# Tuning a minibinder against MioC

The target is the FMN-binding protein MioC from Vibrionaceae.

Target sequence: MKELTLITGSTLGGAEYVGDHLAELLEQEGYNVNVINEGELGDVTNATHLLLVTSTHGAGDYPDNLAPMMAALKASKPDLTSLKYAIIAIGDSSYDTFCGAGKAASVLFKSLGARESAPMLEIDILDQPLPEEPAEVWLSQHKLAICE

Starting binder sequence: MKYPPPRHPTAEQRRARRAFYRVWWRRHIEPYRRRQFAIIAYFERRGRSREAAYAFLRGEPPQL

All structures and outcomes here are predicted rather than measured, and real binding may differ.

## 1. W25F

The first candidate carries W25F; relative to the baseline, here the starting design, predicted binding deteriorates. In the binder's first helix, W25 rests against target G14 and P131 and hydrogen-bonds to the backbone of target P129. Phenylalanine is smaller and lacks the ring NH, which may matter, although this variant cannot be placed reliably.

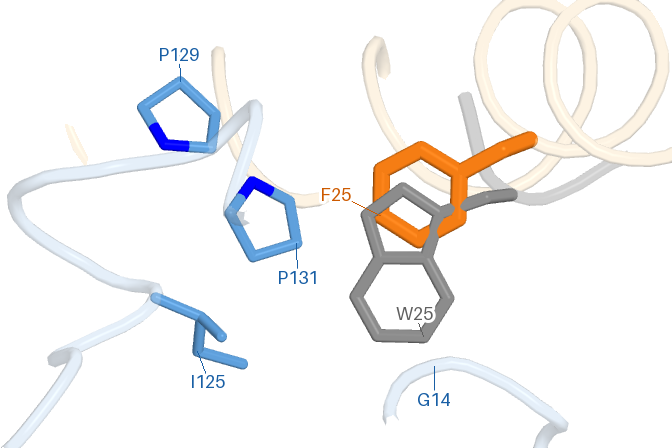
W25F near target G14, I125, P129 and P131, with the old side chain gray, the new one orange and target residues blue. Each close-up shows one of several predicted models, with close polar atoms joined by dashes; the discussion ignores those that don't recur across predictions.

## 2. Q63W

Once Q63W is in the sequence, affinity is expected to be lower. Q63, in the binder's C-terminal loop, only grazes target L12. Tryptophan may be too bulky here, but its position is too uncertain to tell.

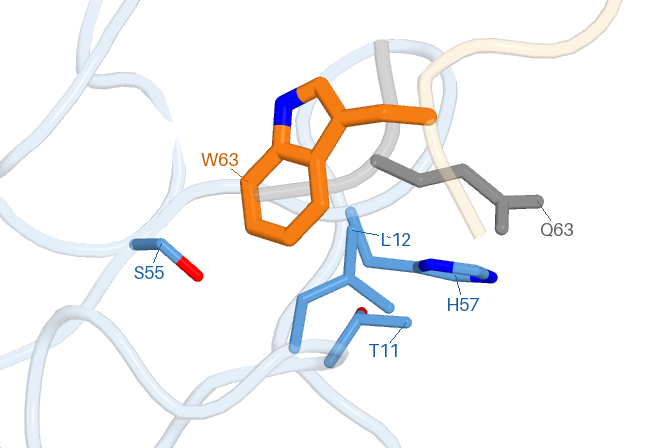
Q63W laid onto the earlier pose, near target T11, L12, S55 and H57.

## 3. R22M

The candidate is R22M, and it is modelled as a looser binder than the baseline. The first helix's R22 lies against target Y17. Methionine removes a positive charge that could suit the aromatic ring, though no dependable arrangement emerges to confirm this.

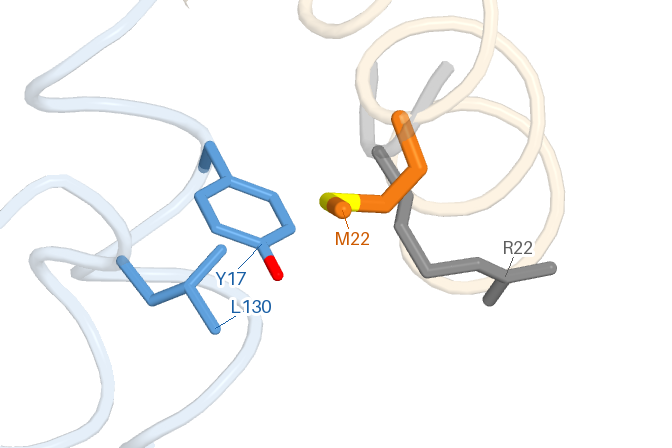
R22M beside target Y17 and L130.

## 4. K2P/P5L

Grafting K2P/P5L onto the baseline greatly improves its predicted grip. Neither original residue in the binder's N-terminal loop holds a steady contact. Now P2 meets target L12, L5 brushes target N37, and binder M1 and R17 reach target E16, while binder H28 leaves target L12. Nonpolar contact may anchor the loop, but neither replacement can be credited alone. Both carry forward.

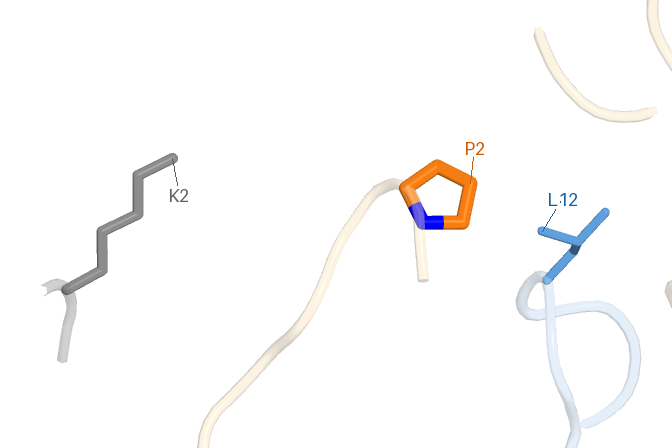
K2P beside target L12, with the old binder laid onto the new pose.

## 5. R7V/P9S

With R7V/P9S, predicted binding deteriorates sharply relative to the baseline. In the N-terminal loop, R7 pairs its backbone with target N37 and forms salt bridges with target E40 and D43, while P9 sits against target V35 and N37. The variant has no trustworthy placement. Losing arginine's reach, proline's rigidity or both could be responsible.

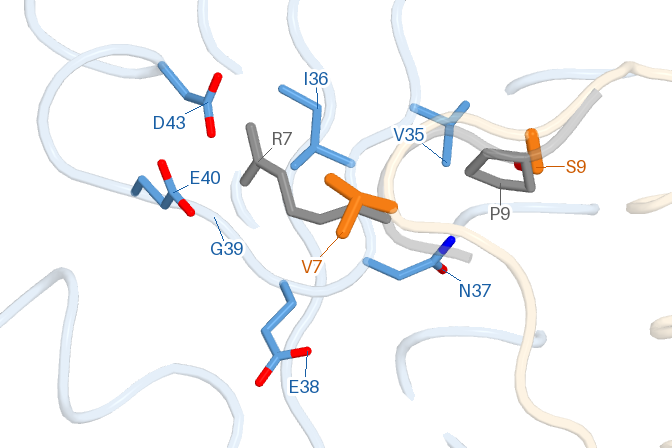
R7V/P9S along target V35 through E40, and D43.

## 6. W25V

With W25V in place, computed affinity is lower. Valine keeps none of tryptophan's contacts with target G14, P129 and P131, and nearby binder R26 and I29 lose target L130 and I125 respectively. Together with W25F, this suggests that the site needs the large ring, its hydrogen bond or both.

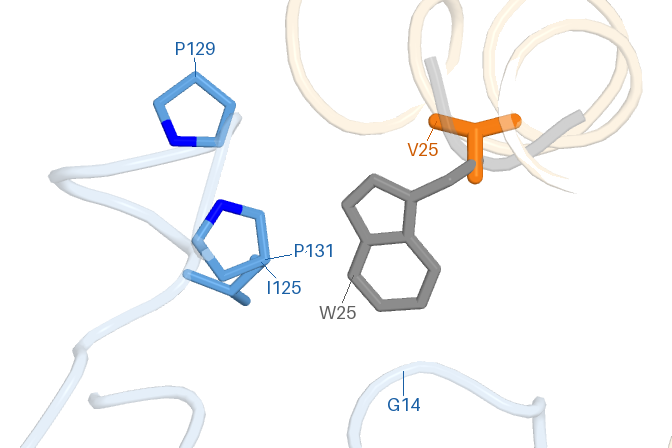
W25V near target G14, I125, P129 and P131.

## 7. E60I

Under evaluation is E60I, which gives a tighter predicted binder than the baseline. Either residue in this C-terminal loop position makes a backbone hydrogen bond to target Y95, and binder Q36 loses its bond to target S94, so the contacts do not explain the gain. Removing negative charge may help against an acidic target. E60I joins the baseline.

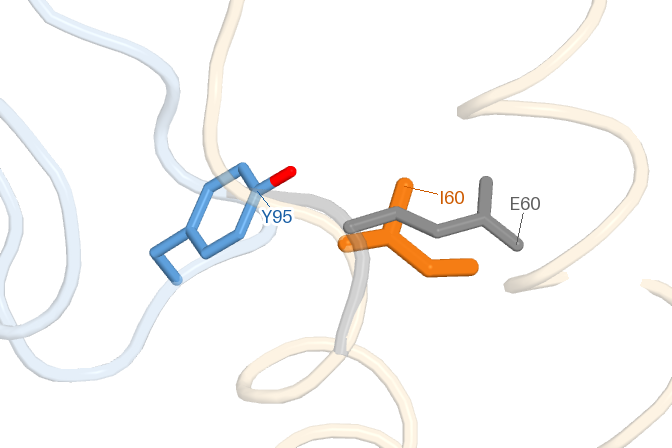
E60I next to target Y95.

## 8. L64K

Grafting L64K onto the baseline greatly loosens its modelled grip. The binder's terminal leucine nestles against target I90, G91 and I125, with a backbone bond to target G14. Lysine holds no lasting contact, probably because its charge suits this largely nonpolar patch poorly.

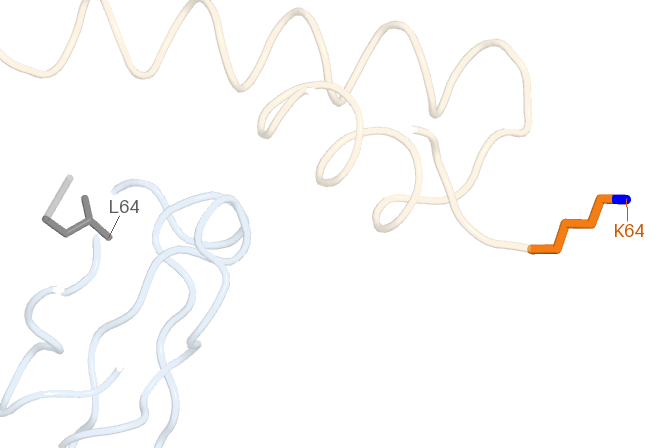
L64K, with the old binder laid onto the new pose and no target residue close enough to draw.

## 9. P2Y

For P2Y, predicted binding falls far below the baseline. Binder position 2 trades target L12 for target G13, while binder M1 loses that glycine and binder Y21 loses its bond to the target L12 backbone. The larger, less constrained residue appears to unsettle the N-terminal loop.

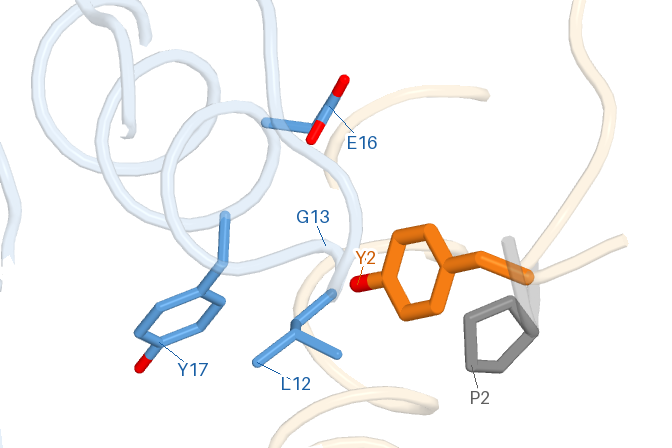
P2Y among target L12, G13, E16 and Y17.

## 10. R26P

Once R26P is in the sequence, affinity is expected to be higher. Proline keeps this first-helix position against target L130 but gives up a salt bridge with target E132. Elsewhere, binder M1 gains a backbone bond with target T11, and binder Q36 and I40 engage target S94. Proline usually disrupts helices, so a small bend may seat this one better. R26P is kept.

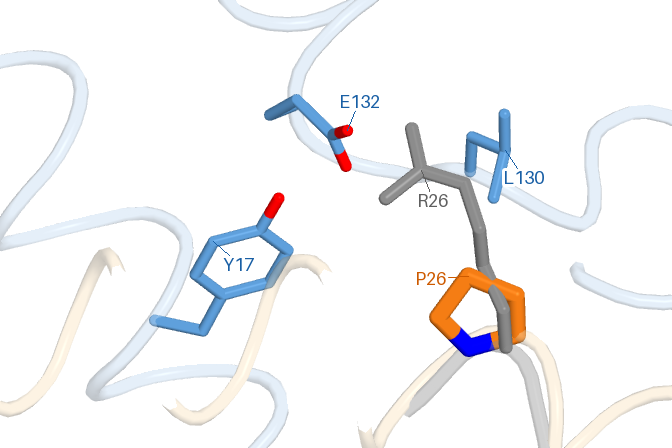
R26P near target Y17, L130 and E132.

## 11. R17Y

The candidate is R17Y, and it is modelled as a far looser binder than the baseline. The first helix's R17 forms a salt bridge with target D20 and a hydrogen bond to target N37. Tyrosine loses both, instead bonding to the target G13 backbone and touching target E16 and Y17. These contacts apparently cannot replace the arginine's polar pairing.

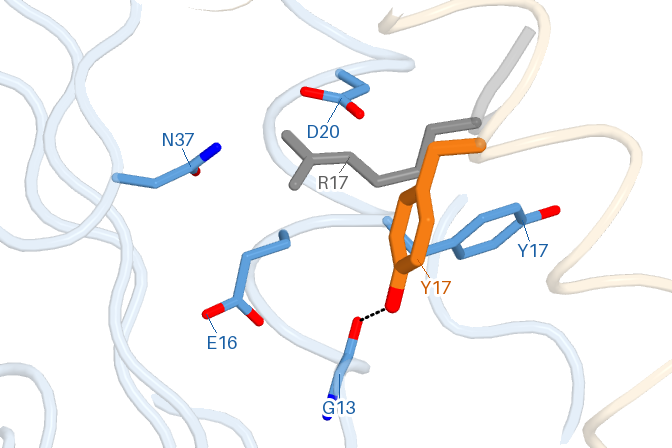
Binder R17Y among target G13, E16, Y17, D20 and N37.

## 12. I29V

Grafting I29V onto the baseline leaves its predicted grip about the same. Valine, in the first helix, retains contact with target I125 and adds target P129, so either branched nonpolar side chain seems adequate. The baseline keeps I29.

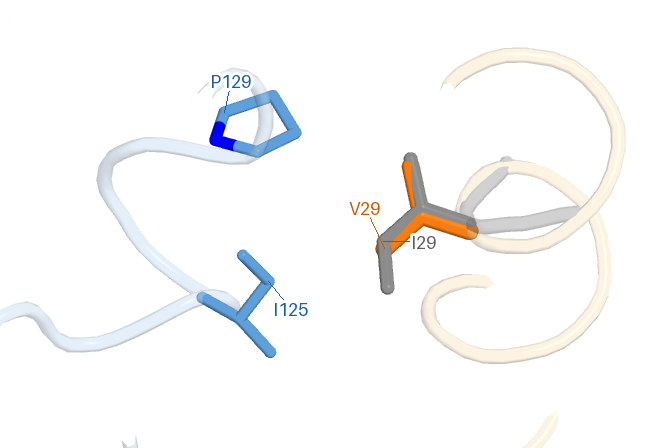
I29V beside target I125 and P129.

## 13. R17Y/F37P

With R17Y/F37P, computed binding deteriorates greatly relative to the baseline. Tyrosine again forfeits the links to target D20 and N37, while proline, later in the same helix, loses phenylalanine's contact with target L126. R17Y is already very damaging alone, so the share due to F37P is unclear.

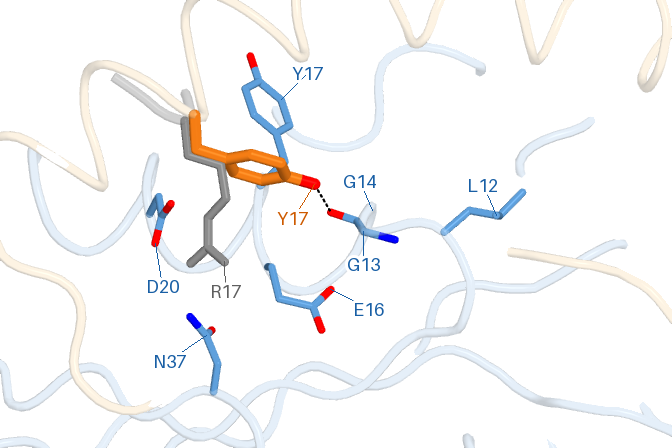
Binder R17Y near target L12, G13, G14, E16, Y17, D20 and N37.

## 14. R58Y

With R58Y in place, predicted affinity is lower. R58, in the binder's second helix, forms a salt bridge with target D96, whereas tyrosine finds no steady partner. The lost charge pair is the likely cost, despite a regained one between binder R15 and target E24.

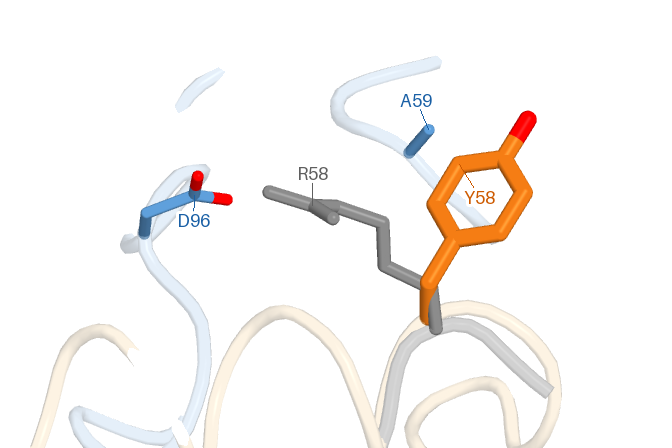
R58Y near target A59 and D96.

## 15. R7Y

Under evaluation is R7Y, which is expected to bind about as tightly as the baseline. Tyrosine gives up the loop's salt bridges but preserves the backbone pairing with target N37, still lies along target I36, E38 and E40, and hydrogen-bonds to target D43. Charge therefore seems dispensable here if these contacts hold. R7 stays.

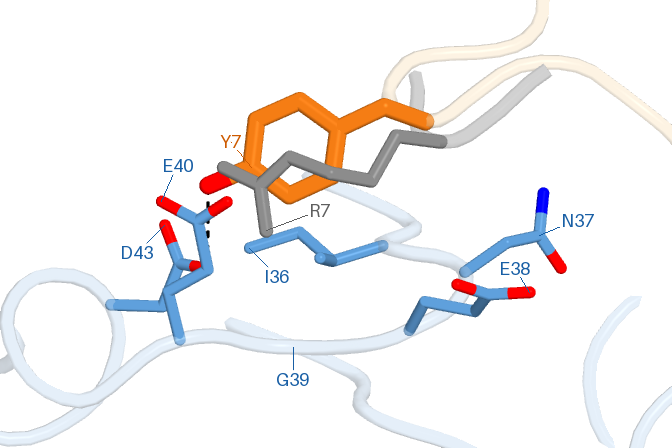
R7Y along target I36 through E40, and D43.

## 16. R58K/I60A

Adding R58K/I60A to the baseline greatly loosens its computed grip. Lysine, though positive, does not maintain the second helix's salt bridge with target D96. Alanine in the following loop touches target G58 instead of bonding to target Y95, and binder Y32 loses target D92. Either replacement could drive the decline.

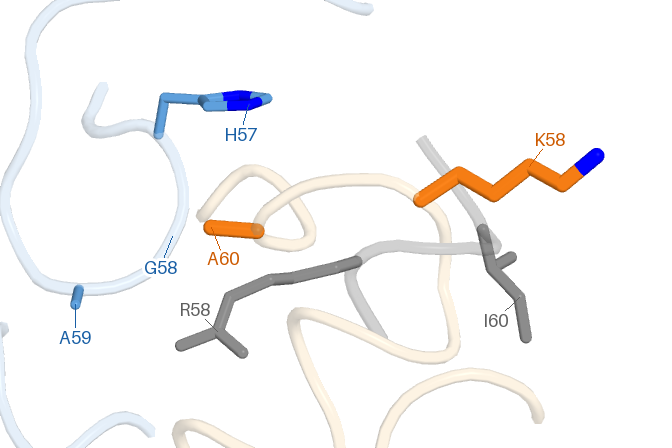
R58K/I60A near target H57, G58 and A59, with the old binder laid onto the new pose.

## 17. R22E

For R22E, predicted binding drops far below the baseline. Binder R22 now only skims target Y17, and glutamate actually makes fuller contact, so local packing does not explain the result. Negative charge may be unwelcome near this acidic target. Farther along the helix, binder Y32 loses target D92 and binder R33 leaves target P129.

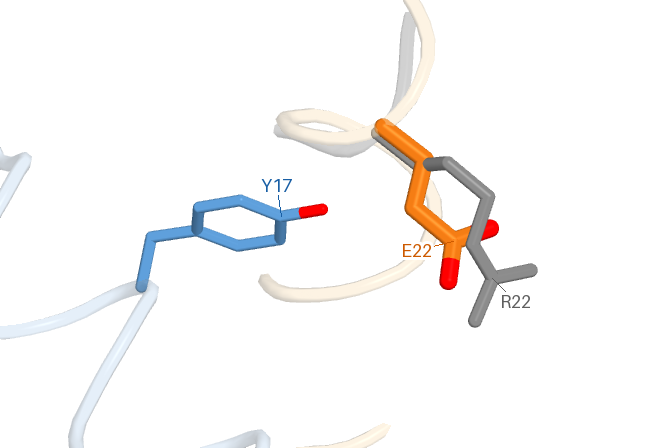
R22E beside target Y17.

## 18. M1A/R33E

Once M1A/R33E is in the sequence, affinity is expected to be much lower. Binder M1 contacts target T11 and G13, while R33, in the first helix, hydrogen-bonds to the backbone of target I125 and L126. Glutamate cannot donate such bonds, a plausible cause, but the variant's placement is uncertain and neither replacement is tested alone.

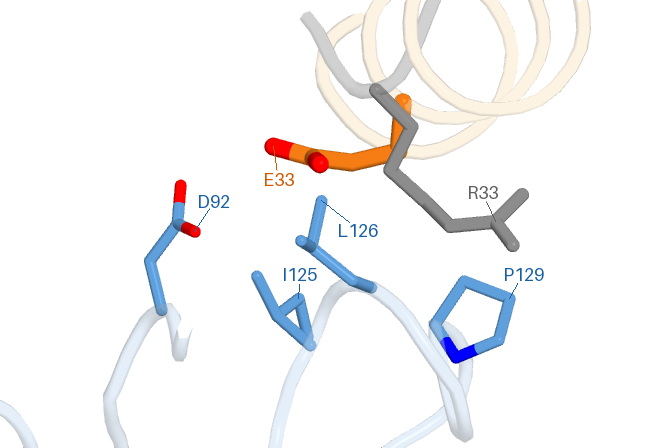
R33E near target D92, I125, L126 and P129.

## 19. P62L

The candidate is P62L, and it is modelled as a much looser binder than the baseline. Leucine keeps proline's contact with target Y95, adds a backbone bond to it and reaches target G58. However, binder I29 loses target I125 and binder Y32 loses target D92. Proline may hold the C-terminal loop in a shape compatible with those helix contacts.

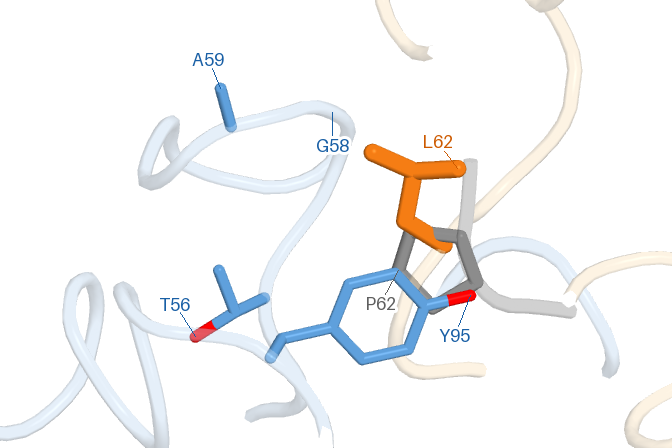
P62L near target T56, G58, A59 and Y95.

## The overall best design

Candidate 10, carrying K2P/P5L/R26P/E60I, is the best overall. It is predicted to bind far better than the start, with a confidently modelled interface.

Final sequence: MPYPLPRHPTAEQRRARRAFYRVWWPRHIEPYRRRQFAIIAYFERRGRSREAAYAFLRGIPPQL

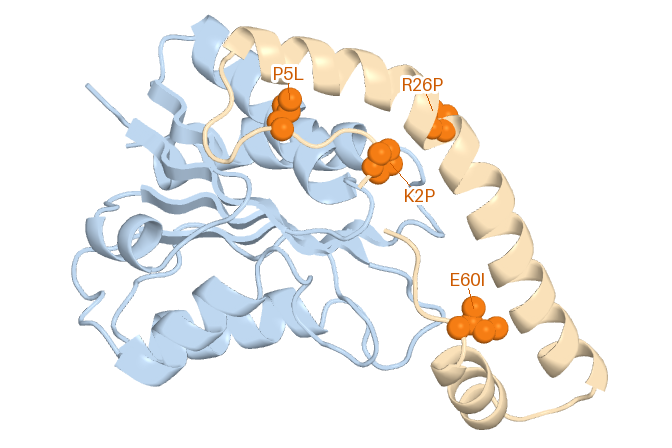
The final complex, with the target pale blue, the binder pale orange and side chains that differ from the start as orange spheres.

## What MioC wants from a binder

Along the binder's first helix, the predictions favor arginine at 17 facing target D20, tryptophan at 25 beside target P129 and P131, and arginine at 22. They prefer proline to arginine at 26 and accept isoleucine or valine at 29. Less directly, they support binder Y32 against target D92 and binder R33 against the target backbone.

Elsewhere on the binder, they favor P2 together with L5 near the N-terminus, arginine or tyrosine at 7, and arginine at 58 for target D96. The C-terminal loop does best with isoleucine at 60, proline at 62 and nonpolar leucine at 64.

The predictions argue against glutamate at binder 22 or 60, lysine at 64, a smaller side chain at 25, and tyrosine at 2, 17 or 58. They also disfavor replacements such as P62L, whose added local contacts come with losses at target D92 and I125.